Improving a minibinder against a Gordonia oxidoreductase

A site that mixes oily side chains, exposed backbone and positive charges asks several things of a binder at once: cover the nonpolar surface, replace the hydrogen bonds that water gives up, and accommodate the charges. The target here, a nitroreductase family deazaflavin-dependent oxidoreductase from Gordonia, presents this mixture to a helical minibinder of 71 residues. All structures and binding effects described are computed predictions, not measurements.

Target sequence: MAGYPPRNDTPDTPVLLPAPIERIVLGLQPVLGPIARRTPALATITHRGRVTGETFRTPVRAFRGDGVLAVAMIHGTTDWVRNILAAGAADVRLSGTQCHIVNPRVVPVGGDADGLPDAARKALRRSAVFVADIG

Starting binder: DDFDDDDFDDLIDLFGNPEFVSKFEKASEDAAENGGKEAIRRLAQIFFDFLKTLDPKKRRLAIAIAASAPF

Predicted starting complex, target first:
Amino acid sequence: MAGYPPRNDTPDTPVLLPAPIERIVLGLQPVLGPIARRTPALATITHRGRVTGETFRTPVRAFRGDGVLAVAMIHGTTDWVRNILAAGAADVRLSGTQCHIVNPRVVPVGGDADGLPDAARKALRRSAVFVADIG
Amino acid sequence: DDFDDDDFDDLIDLFGNPEFVSKFEKASEDAAENGGKEAIRRLAQIFFDFLKTLDPKKRRLAIAIAASAPF
Repeated sequence: MAGYPPRNDTPDTPVLLPAPIERIVLGLQPVLGPIARRTPALATITHRGRVTGETFRTPVRAFRGDGVLAVAMIHGTTDWVRNILAAGAADVRLSGTQCHIVNPRVVPVGGDADGLPDAARKALRRSAVFVADIG
Repeated sequence: DDFDDDDFDDLIDLFGNPEFVSKFEKASEDAAENGGKEAIRRLAQIFFDFLKTLDPKKRRLAIAIAASAPF
């Protein structure tokens, strides 16, 4: 059984990992959490569920540009992306510093990289990129 | 900046490699016969062993890819 809802994987926002690997990654989240906390490059996005209102904290590899935050959408249009698009804002802990992001948007794979950090521009070759302004 | 597009492409291609995928699938099948928590432990061992084969830059990127939760 695939580990993801198919709705995350679209032509514009593809899931990059094969379904068996993506399923295993999902199942390993309890182990990956402690590793993520020891990984300095990872940020944490705080977002709220659209239906339940429950608060979630999702580790991501975020790239900071001049006034923007970018995240490669390796797992497609996941719930954390959908939640932030619906809310219009989120809080992010990056490098030990809390910041607020607004104006969330998705740049589809191969899309316009103007104003994005170099890492995000390179990521657009294969993935969509979540982008927000740092408020 | 740790991110390198060559390392990113290499890791995505490695994750898609049939031999690598088969190792995880085989471990998953074996672990399912032994129980849920034991299955997670064995899959984690395979994943840790994989991470140990990577240079430090690729290892950090692999963790970032995997730790970005799909929810």

In the starting model, the binder's acidic first helix faces target Lys122, Arg125 and Arg126. Its second and third helices lie along a largely nonpolar stretch from target Pro20 to Ile35, and its fourth helix and tail approach target Ile74 and His75. Each candidate is built on the best design so far, and mutations always refer to the binder.

1. The first candidate combines E25L and I65F. Binder Glu25, in the second helix, rests against target Pro20, while binder Ile65, in the fourth, touches target Leu17 and Ile74 and hydrogen-bonds through its backbone to target His75. Relative to the start, the pair is predicted to make a poorer binder, and it is dropped. The model cannot place this candidate reliably on the target, so no contacts are available to explain the loss or assign it to either mutation.

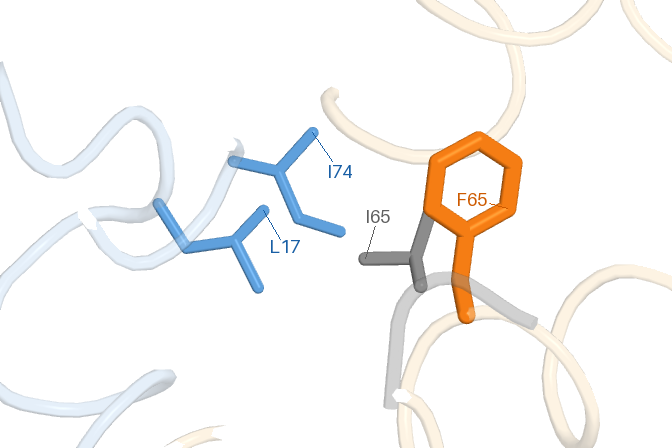
I65F beside target Leu17 and Ile74, with the old side chain in gray, the new one in orange and target residues in blue. Here and below, any dashes link polar atoms that lie close in one sampled model; the text counts only contacts that most of the models share.

2. A67G removes a methyl group in the fourth helix that only grazes target Gln29, Leu32, Ala36, Leu42 and Pro59. With A67G, the binder is expected to bind much as before, so the starting design stays. Glycine skims most of the same residues, and nearby binder Ile63 and Ala64 reach target Ala36 and Leu42, respectively. The methyl probably contributes little.

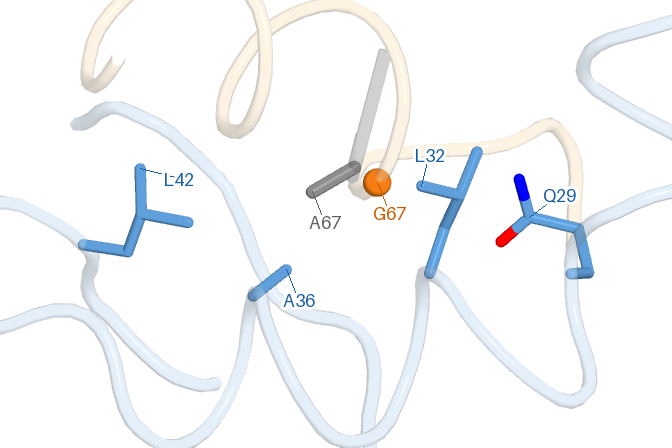
A67G with target Gln29, Leu32, Ala36 and Leu42.

3. G16R adds a long, charged side chain to the first helix, where binder Gly16 makes only faint contact with target Pro18. The computed outcome is a more stable complex, and G16R is carried forward. The arginine lies against target Pro18 and hydrogen-bonds to the backbone of target Leu16. These contacts, beyond the reach of glycine, seem to outweigh any repulsion from nearby target Arg126.

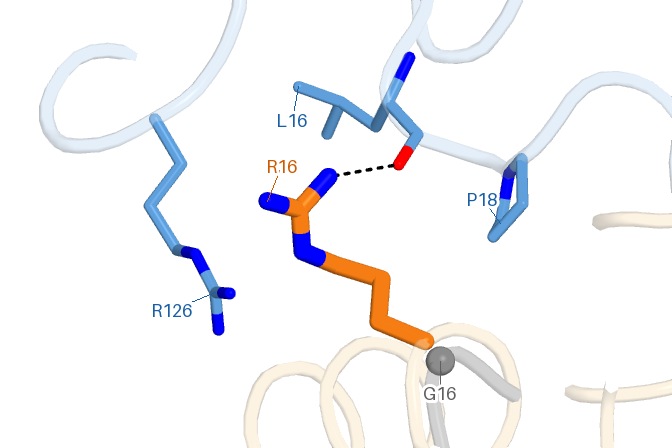
G16R with target Leu16, Pro18 and Arg126.

4. F8L and A67E come together. Binder Phe8, in the first helix, leans on target Ile74, and binder Ala67 sits loosely near target Ala36 and Pro59. The modelled interaction keeps about the strength of the best design so far, and neither mutation is adopted. Leucine preserves the contact with target Ile74, while glutamate settles against target Ala36 and Pro59. A smaller nonpolar residue may suffice at binder position 8, and filling the space at 67 brings no evident reward.

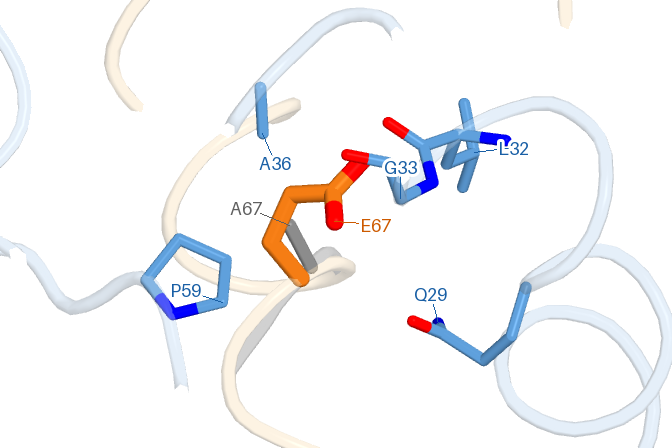
A67E with target Gln29, Leu32, Gly33, Ala36 and Pro59.

5. A69P alters the tail, where binder Ala69 touches target Leu26 and His75 and makes a backbone hydrogen bond to the latter. Put simply, the binder is predicted to stick more tightly, and A69P is kept. Proline trades those contacts for target Gln29, Thr58 and Pro59. Its ring restricts the backbone, so a lower cost of ordering the tail, along with the new packing, may repay the lost hydrogen bond.

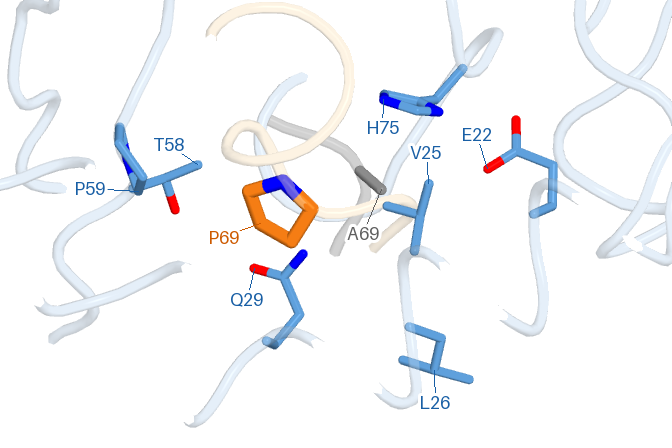
A69P amid target residues including Leu26, Gln29, Thr58, Pro59 and His75.

6. S68Q lengthens the neighboring tail residue. Binder Ser68 hydrogen-bonds to the backbone of target Pro59 and, through its own backbone, to target His75. Relative to the best design so far, S68Q gives a roughly equivalent predicted binder, so serine stays. Glutamine bonds to the backbone of target Ala72 and Ile74 in place of Pro59, and lies against target Ile74 and His75. Meanwhile binder Phe3 and Phe8 lose contacts, which may cancel the local gain.

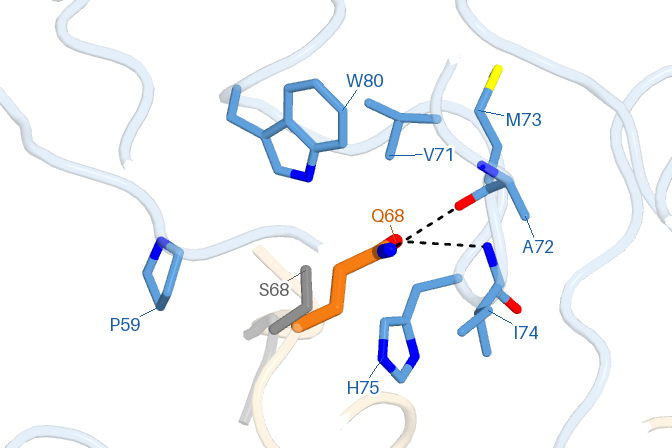
S68Q with target Pro59, Val71 through His75, and Trp80.

7. F3S is paired with R16L. Binder Phe3, in the opening loop, nestles among target Phe63, Ala119 and Lys122, while binder Arg16 engages target Leu16 and Pro18. With both mutations, the binder is expected to bind less avidly, and they are discarded. Serine finds no lasting partner, and leucine still touches target Pro18 but its side chain cannot hydrogen-bond to target Leu16. The lost aromatic packing, the lost bond or both could be responsible.

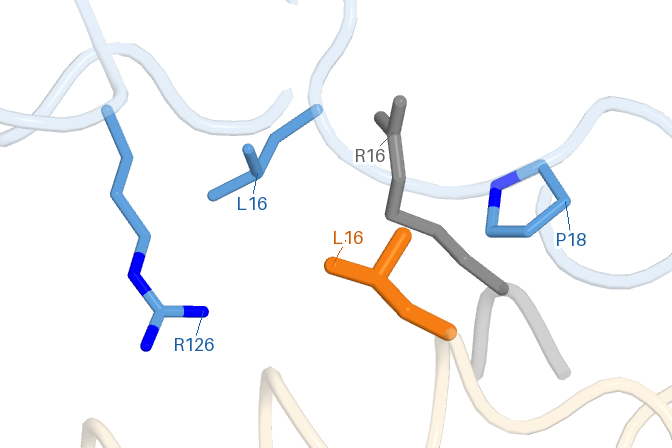
R16L with target Leu16, Pro18 and Arg126.

8. F15Y and F20Y each add a hydroxyl to a ring. Binder Phe15, in the first helix, contacts target Leu17, and binder Phe20, in the second, contacts target Ile21. The predicted outcome is a destabilized complex, so both phenylalanines remain. Binder Tyr15 reaches both target residues, but binder Tyr20 has no consistent contact. A hydroxyl is costly to bury among hydrocarbon side chains, which may explain the loss, though neither mutation is tested alone.

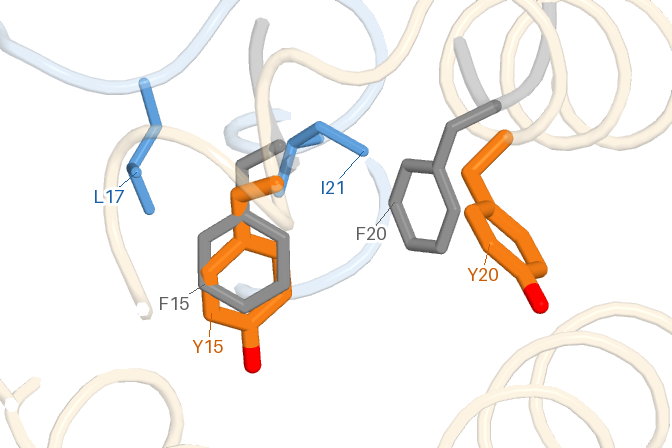
F15Y and F20Y with target Leu17 and Ile21.

9. D5P is combined with S68Q. Binder Asp5, early in the first helix, touches target Lys122 and forms a salt bridge with target Arg125; binder Ser68 bonds to target Pro59 and His75. The computed interaction gains strength over the best design so far, and both mutations are carried forward. Proline stays against target Lys122 without the salt bridge, while glutamine again bonds to the backbone of target Ala72 and Ile74 and now also touches target Trp80. Since S68Q alone is neutral on the same parent, the gain appears to need D5P, by itself or together with the glutamine. Proline often suits the first turn of a helix and may steady this one.

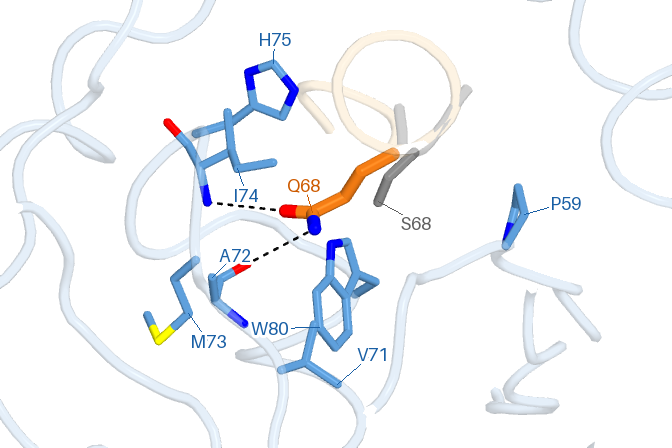
S68Q, in the candidate that also carries D5P, with target Pro59, Val71 through His75, and Trp80.

10. I12L and I46F replace two isoleucines. Binder Ile12, in the first helix, meets target Leu16 and Arg126, whereas binder Ile46, in the third, has no regular contact with the target. In short, this binder is modelled as sticking more tightly, and both mutations are kept. Leucine has the same partners as before and phenylalanine still makes no lasting contact, so their contacts do not explain the gain. Both residues suit helices better than the beta-branched isoleucine, and the benefit might lie in the binder's own fold.

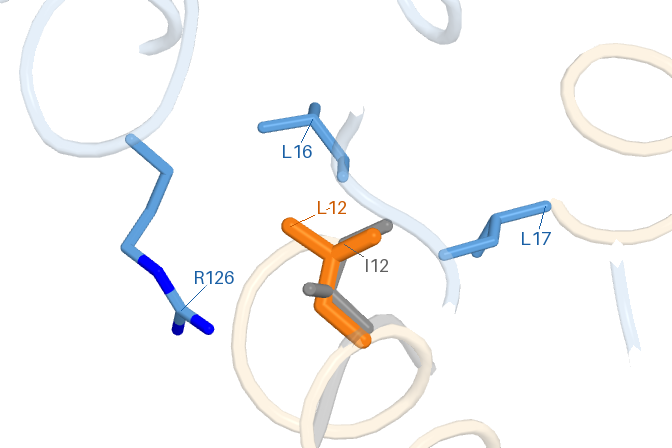
I12L with target Leu16, Leu17 and Arg126.

11. A67G is tried with Q68R. Binder Ala67 only brushes the target, while binder Gln68 bonds to the backbone of target Ala72 and Ile74 and fits against target Ile74, His75 and Trp80. Relative to the best design so far, the pair makes a far poorer predicted binder and is rejected. Arginine keeps the bond to target Ala72 but shifts toward target Thr58 and Pro59, giving up target Ile74, Trp80 and the backbone bond to His75. Because A67G alone is neutral in the starting design, arginine is the likelier cause, perhaps fitting poorly where serine and glutamine are accepted. Glycine could still contribute in this newer setting.

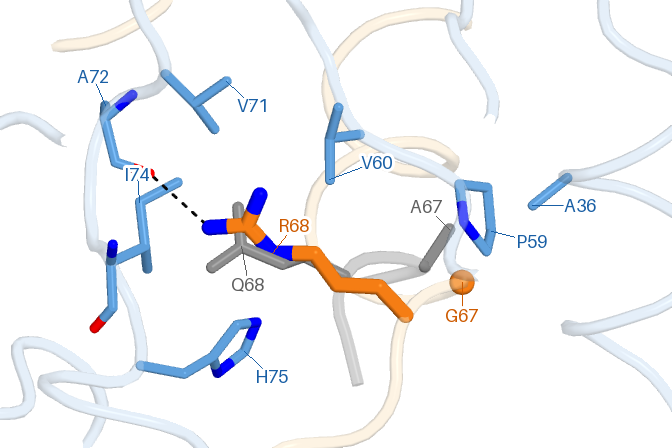
Q68R and A67G amid target residues including Ala36, Pro59, Ala72, Ile74 and His75.

12. D2R and R16Q both alter charge. Binder Asp2, in the opening loop, forms a salt bridge with target Arg61, and binder Arg16 engages target Leu16 and Pro18. With these mutations, the model suggests the binder may well bind just as before, and neither is retained. The salt bridge disappears, but glutamine reproduces both the bond to the backbone of target Leu16 and the contact with target Pro18. Hydrogen bonding may therefore matter more than charge at binder position 16.

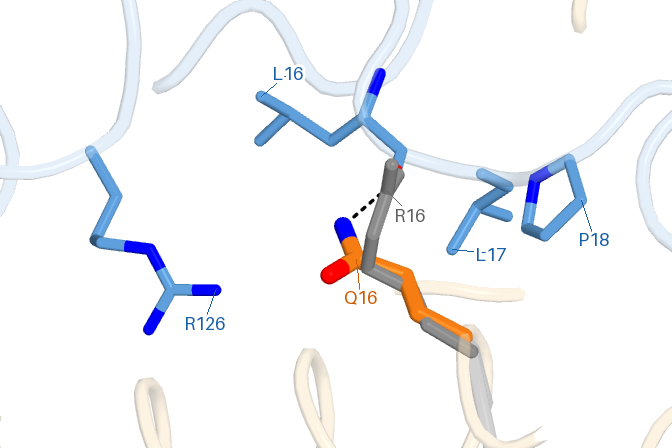
R16Q with target Leu16, Leu17, Pro18 and Arg126.

13. A67V and F71Y enlarge the loosely placed binder Ala67 and the terminal binder Phe71, which rests on target Leu26. The computed outcome is a complex of about the same stability, so the best design so far stands. Valine reaches target Ala36 and Leu42, while tyrosine stays on target Leu26 and its backbone hydrogen-bonds with that of target Asp79 and Trp80. The added contacts bring no clear benefit, possibly because pinning down a chain end has its own cost.

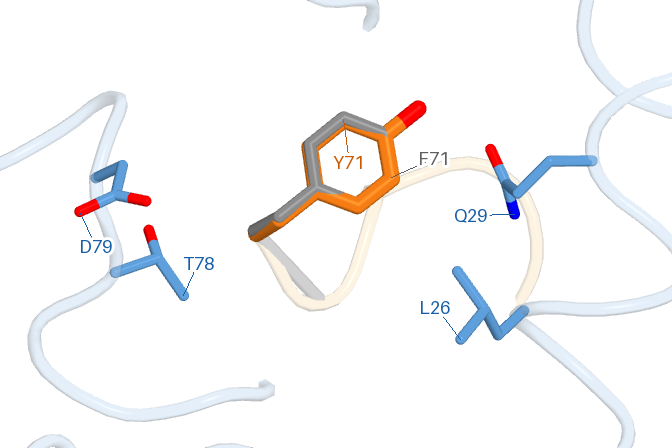
F71Y with target Leu26, Gln29, Thr78 and Asp79.

14. F8E puts an acid where binder Phe8 touches target Ile74 and Ala123, near the target's arginines. The predicted interaction loses strength against the best design so far, and phenylalanine stays. Glutamate gives up the nonpolar contacts for a salt bridge with target Arg61, while binder Asp1 and Asp2 lose their bridges to that same residue. The new pairing thus seems only to replace existing ones. Together with the tolerated leucine, this suggests that binder position 8 needs a nonpolar side chain.

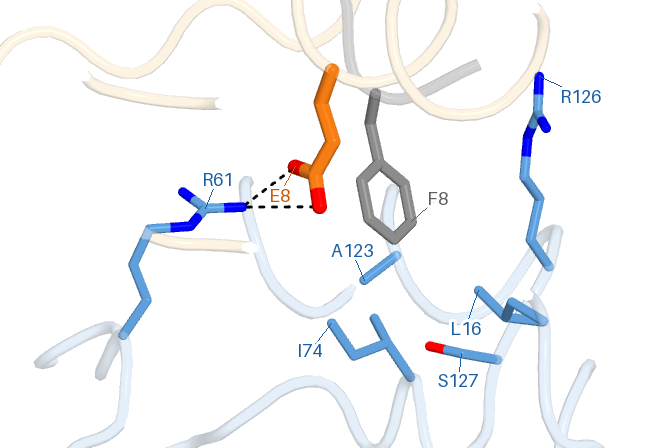
F8E with target Leu16, Arg61, Ile74, Ala123, Arg126 and Ser127.

15. F24G and S28V change residues one turn apart in the second helix. Binder Phe24 covers target Ile21 and Ile24, and binder Ser28 also touches target Ile24. Put simply, the pair is predicted to make the binder stick more tightly, and both are carried forward. Glycine hardly meets the target, but valine presses against target Arg23 and Ile24, and binder Leu43 and Phe46 now reach target Gly27 and Ile21, respectively. Removing the ring may let the third helix settle differently while valine adds nonpolar surface, although the two effects cannot be separated.

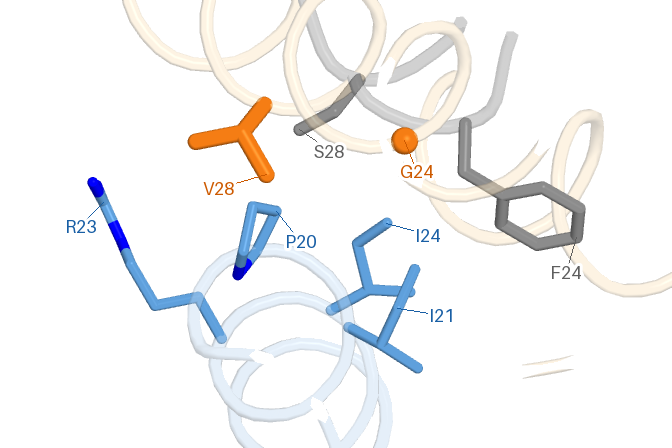
S28V and F24G with target Pro20, Ile21, Arg23 and Ile24.

16. R16Y comes with V28A. Binder Arg16 contacts target Leu16 and Pro18, and binder Val28 contacts target Arg23 and Ile24. Relative to the best design so far, this makes a poorer binder in the model, and both mutations are dropped. Tyrosine keeps the bond to the backbone of target Leu16 and spreads over target Leu16 through Pro18, whereas alanine scarcely reaches target Ile24. The contacts point toward lost packing at binder position 28, without ruling out a cost from tyrosine.

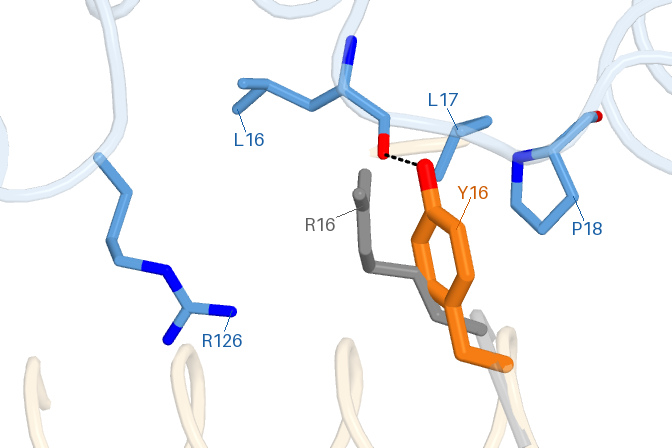
R16Y with target Leu16, Leu17, Pro18 and Arg126.

17. E25S is paired with F48M. Binder Glu25 rests against target Pro20, and binder Phe48, in the third helix, against target Val31 and Ile35. With both mutations, the binder is expected to bind about as before, and neither is adopted. Serine still touches target Pro20, while methionine makes no persistent contact. The ring at binder position 48 may be dispensable, unless the serine compensates for its loss.

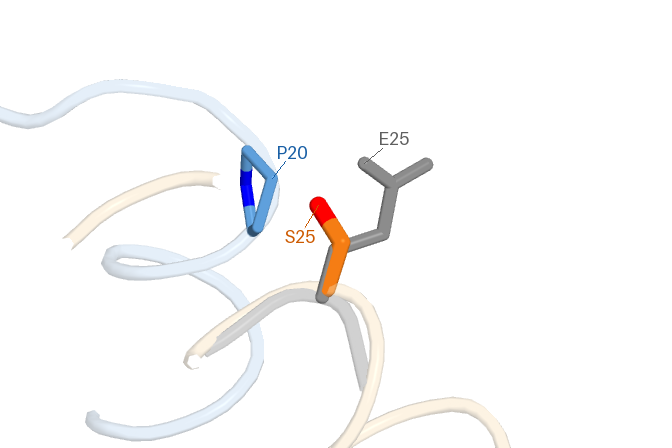
E25S with target Pro20.

The best design overall is candidate 15, which carries D5P, I12L, G16R, F24G, S28V, I46F, S68Q and A69P. It is predicted to bind far better than the starting design, and its interface is modelled with confidence.

Final binder: DDFDPDDFDDLLDLFRNPEFVSKGEKAVEDAAENGGKEAIRRLAQFFFDFLKTLDPKKRRLAIAIAAQPPF

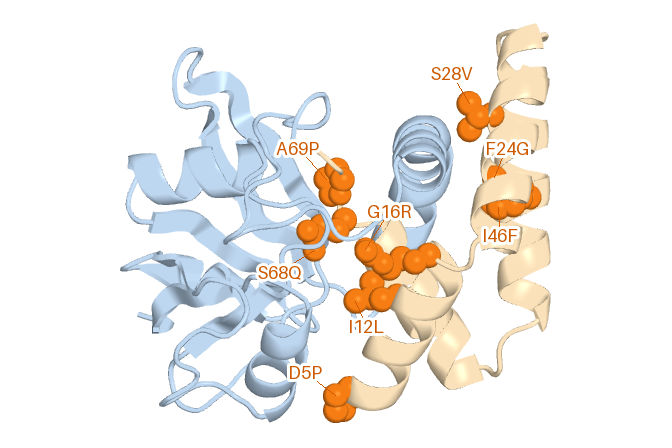
The whole final complex, with the target in pale blue, the binder in pale orange and side chains that differ from the start as orange spheres.

The predictions favor a nonpolar face fitted to the target's surface from Leu16 to Leu28. Binder Leu12, Phe15, Phe20, Val21, Val28, Leu43, Phe46 and Phe47 supply it, and fit seems to count for more than bulk, since glycine at binder position 24 is favored when paired with valine at 28. Nearby, binder Phe3 covers target Phe63 and Ala119, and a nonpolar residue at binder position 8 covers target Ile74. Binder Asp9 and Asp13 meet the charges of target Arg125 and Arg126, though no candidate tests their importance.

The predictions also favor side chains that hydrogen-bond to the target's backbone: arginine or glutamine at binder position 16, and an uncharged polar residue such as glutamine or serine at 68. Proline is favored at binder position 69, and at 5 alongside binder Gln68, while position 67 tolerates several side chains.

They argue against an acid at binder position 8 and, on the less direct evidence of paired mutations, against arginine at 68, tyrosines at 15 and 20, leucine at 25 with phenylalanine at 65, and shrinking the side chains at 3 or 28. An extra contact alone does not ensure better predicted binding, so each is best weighed against what the rest of the interface gives up.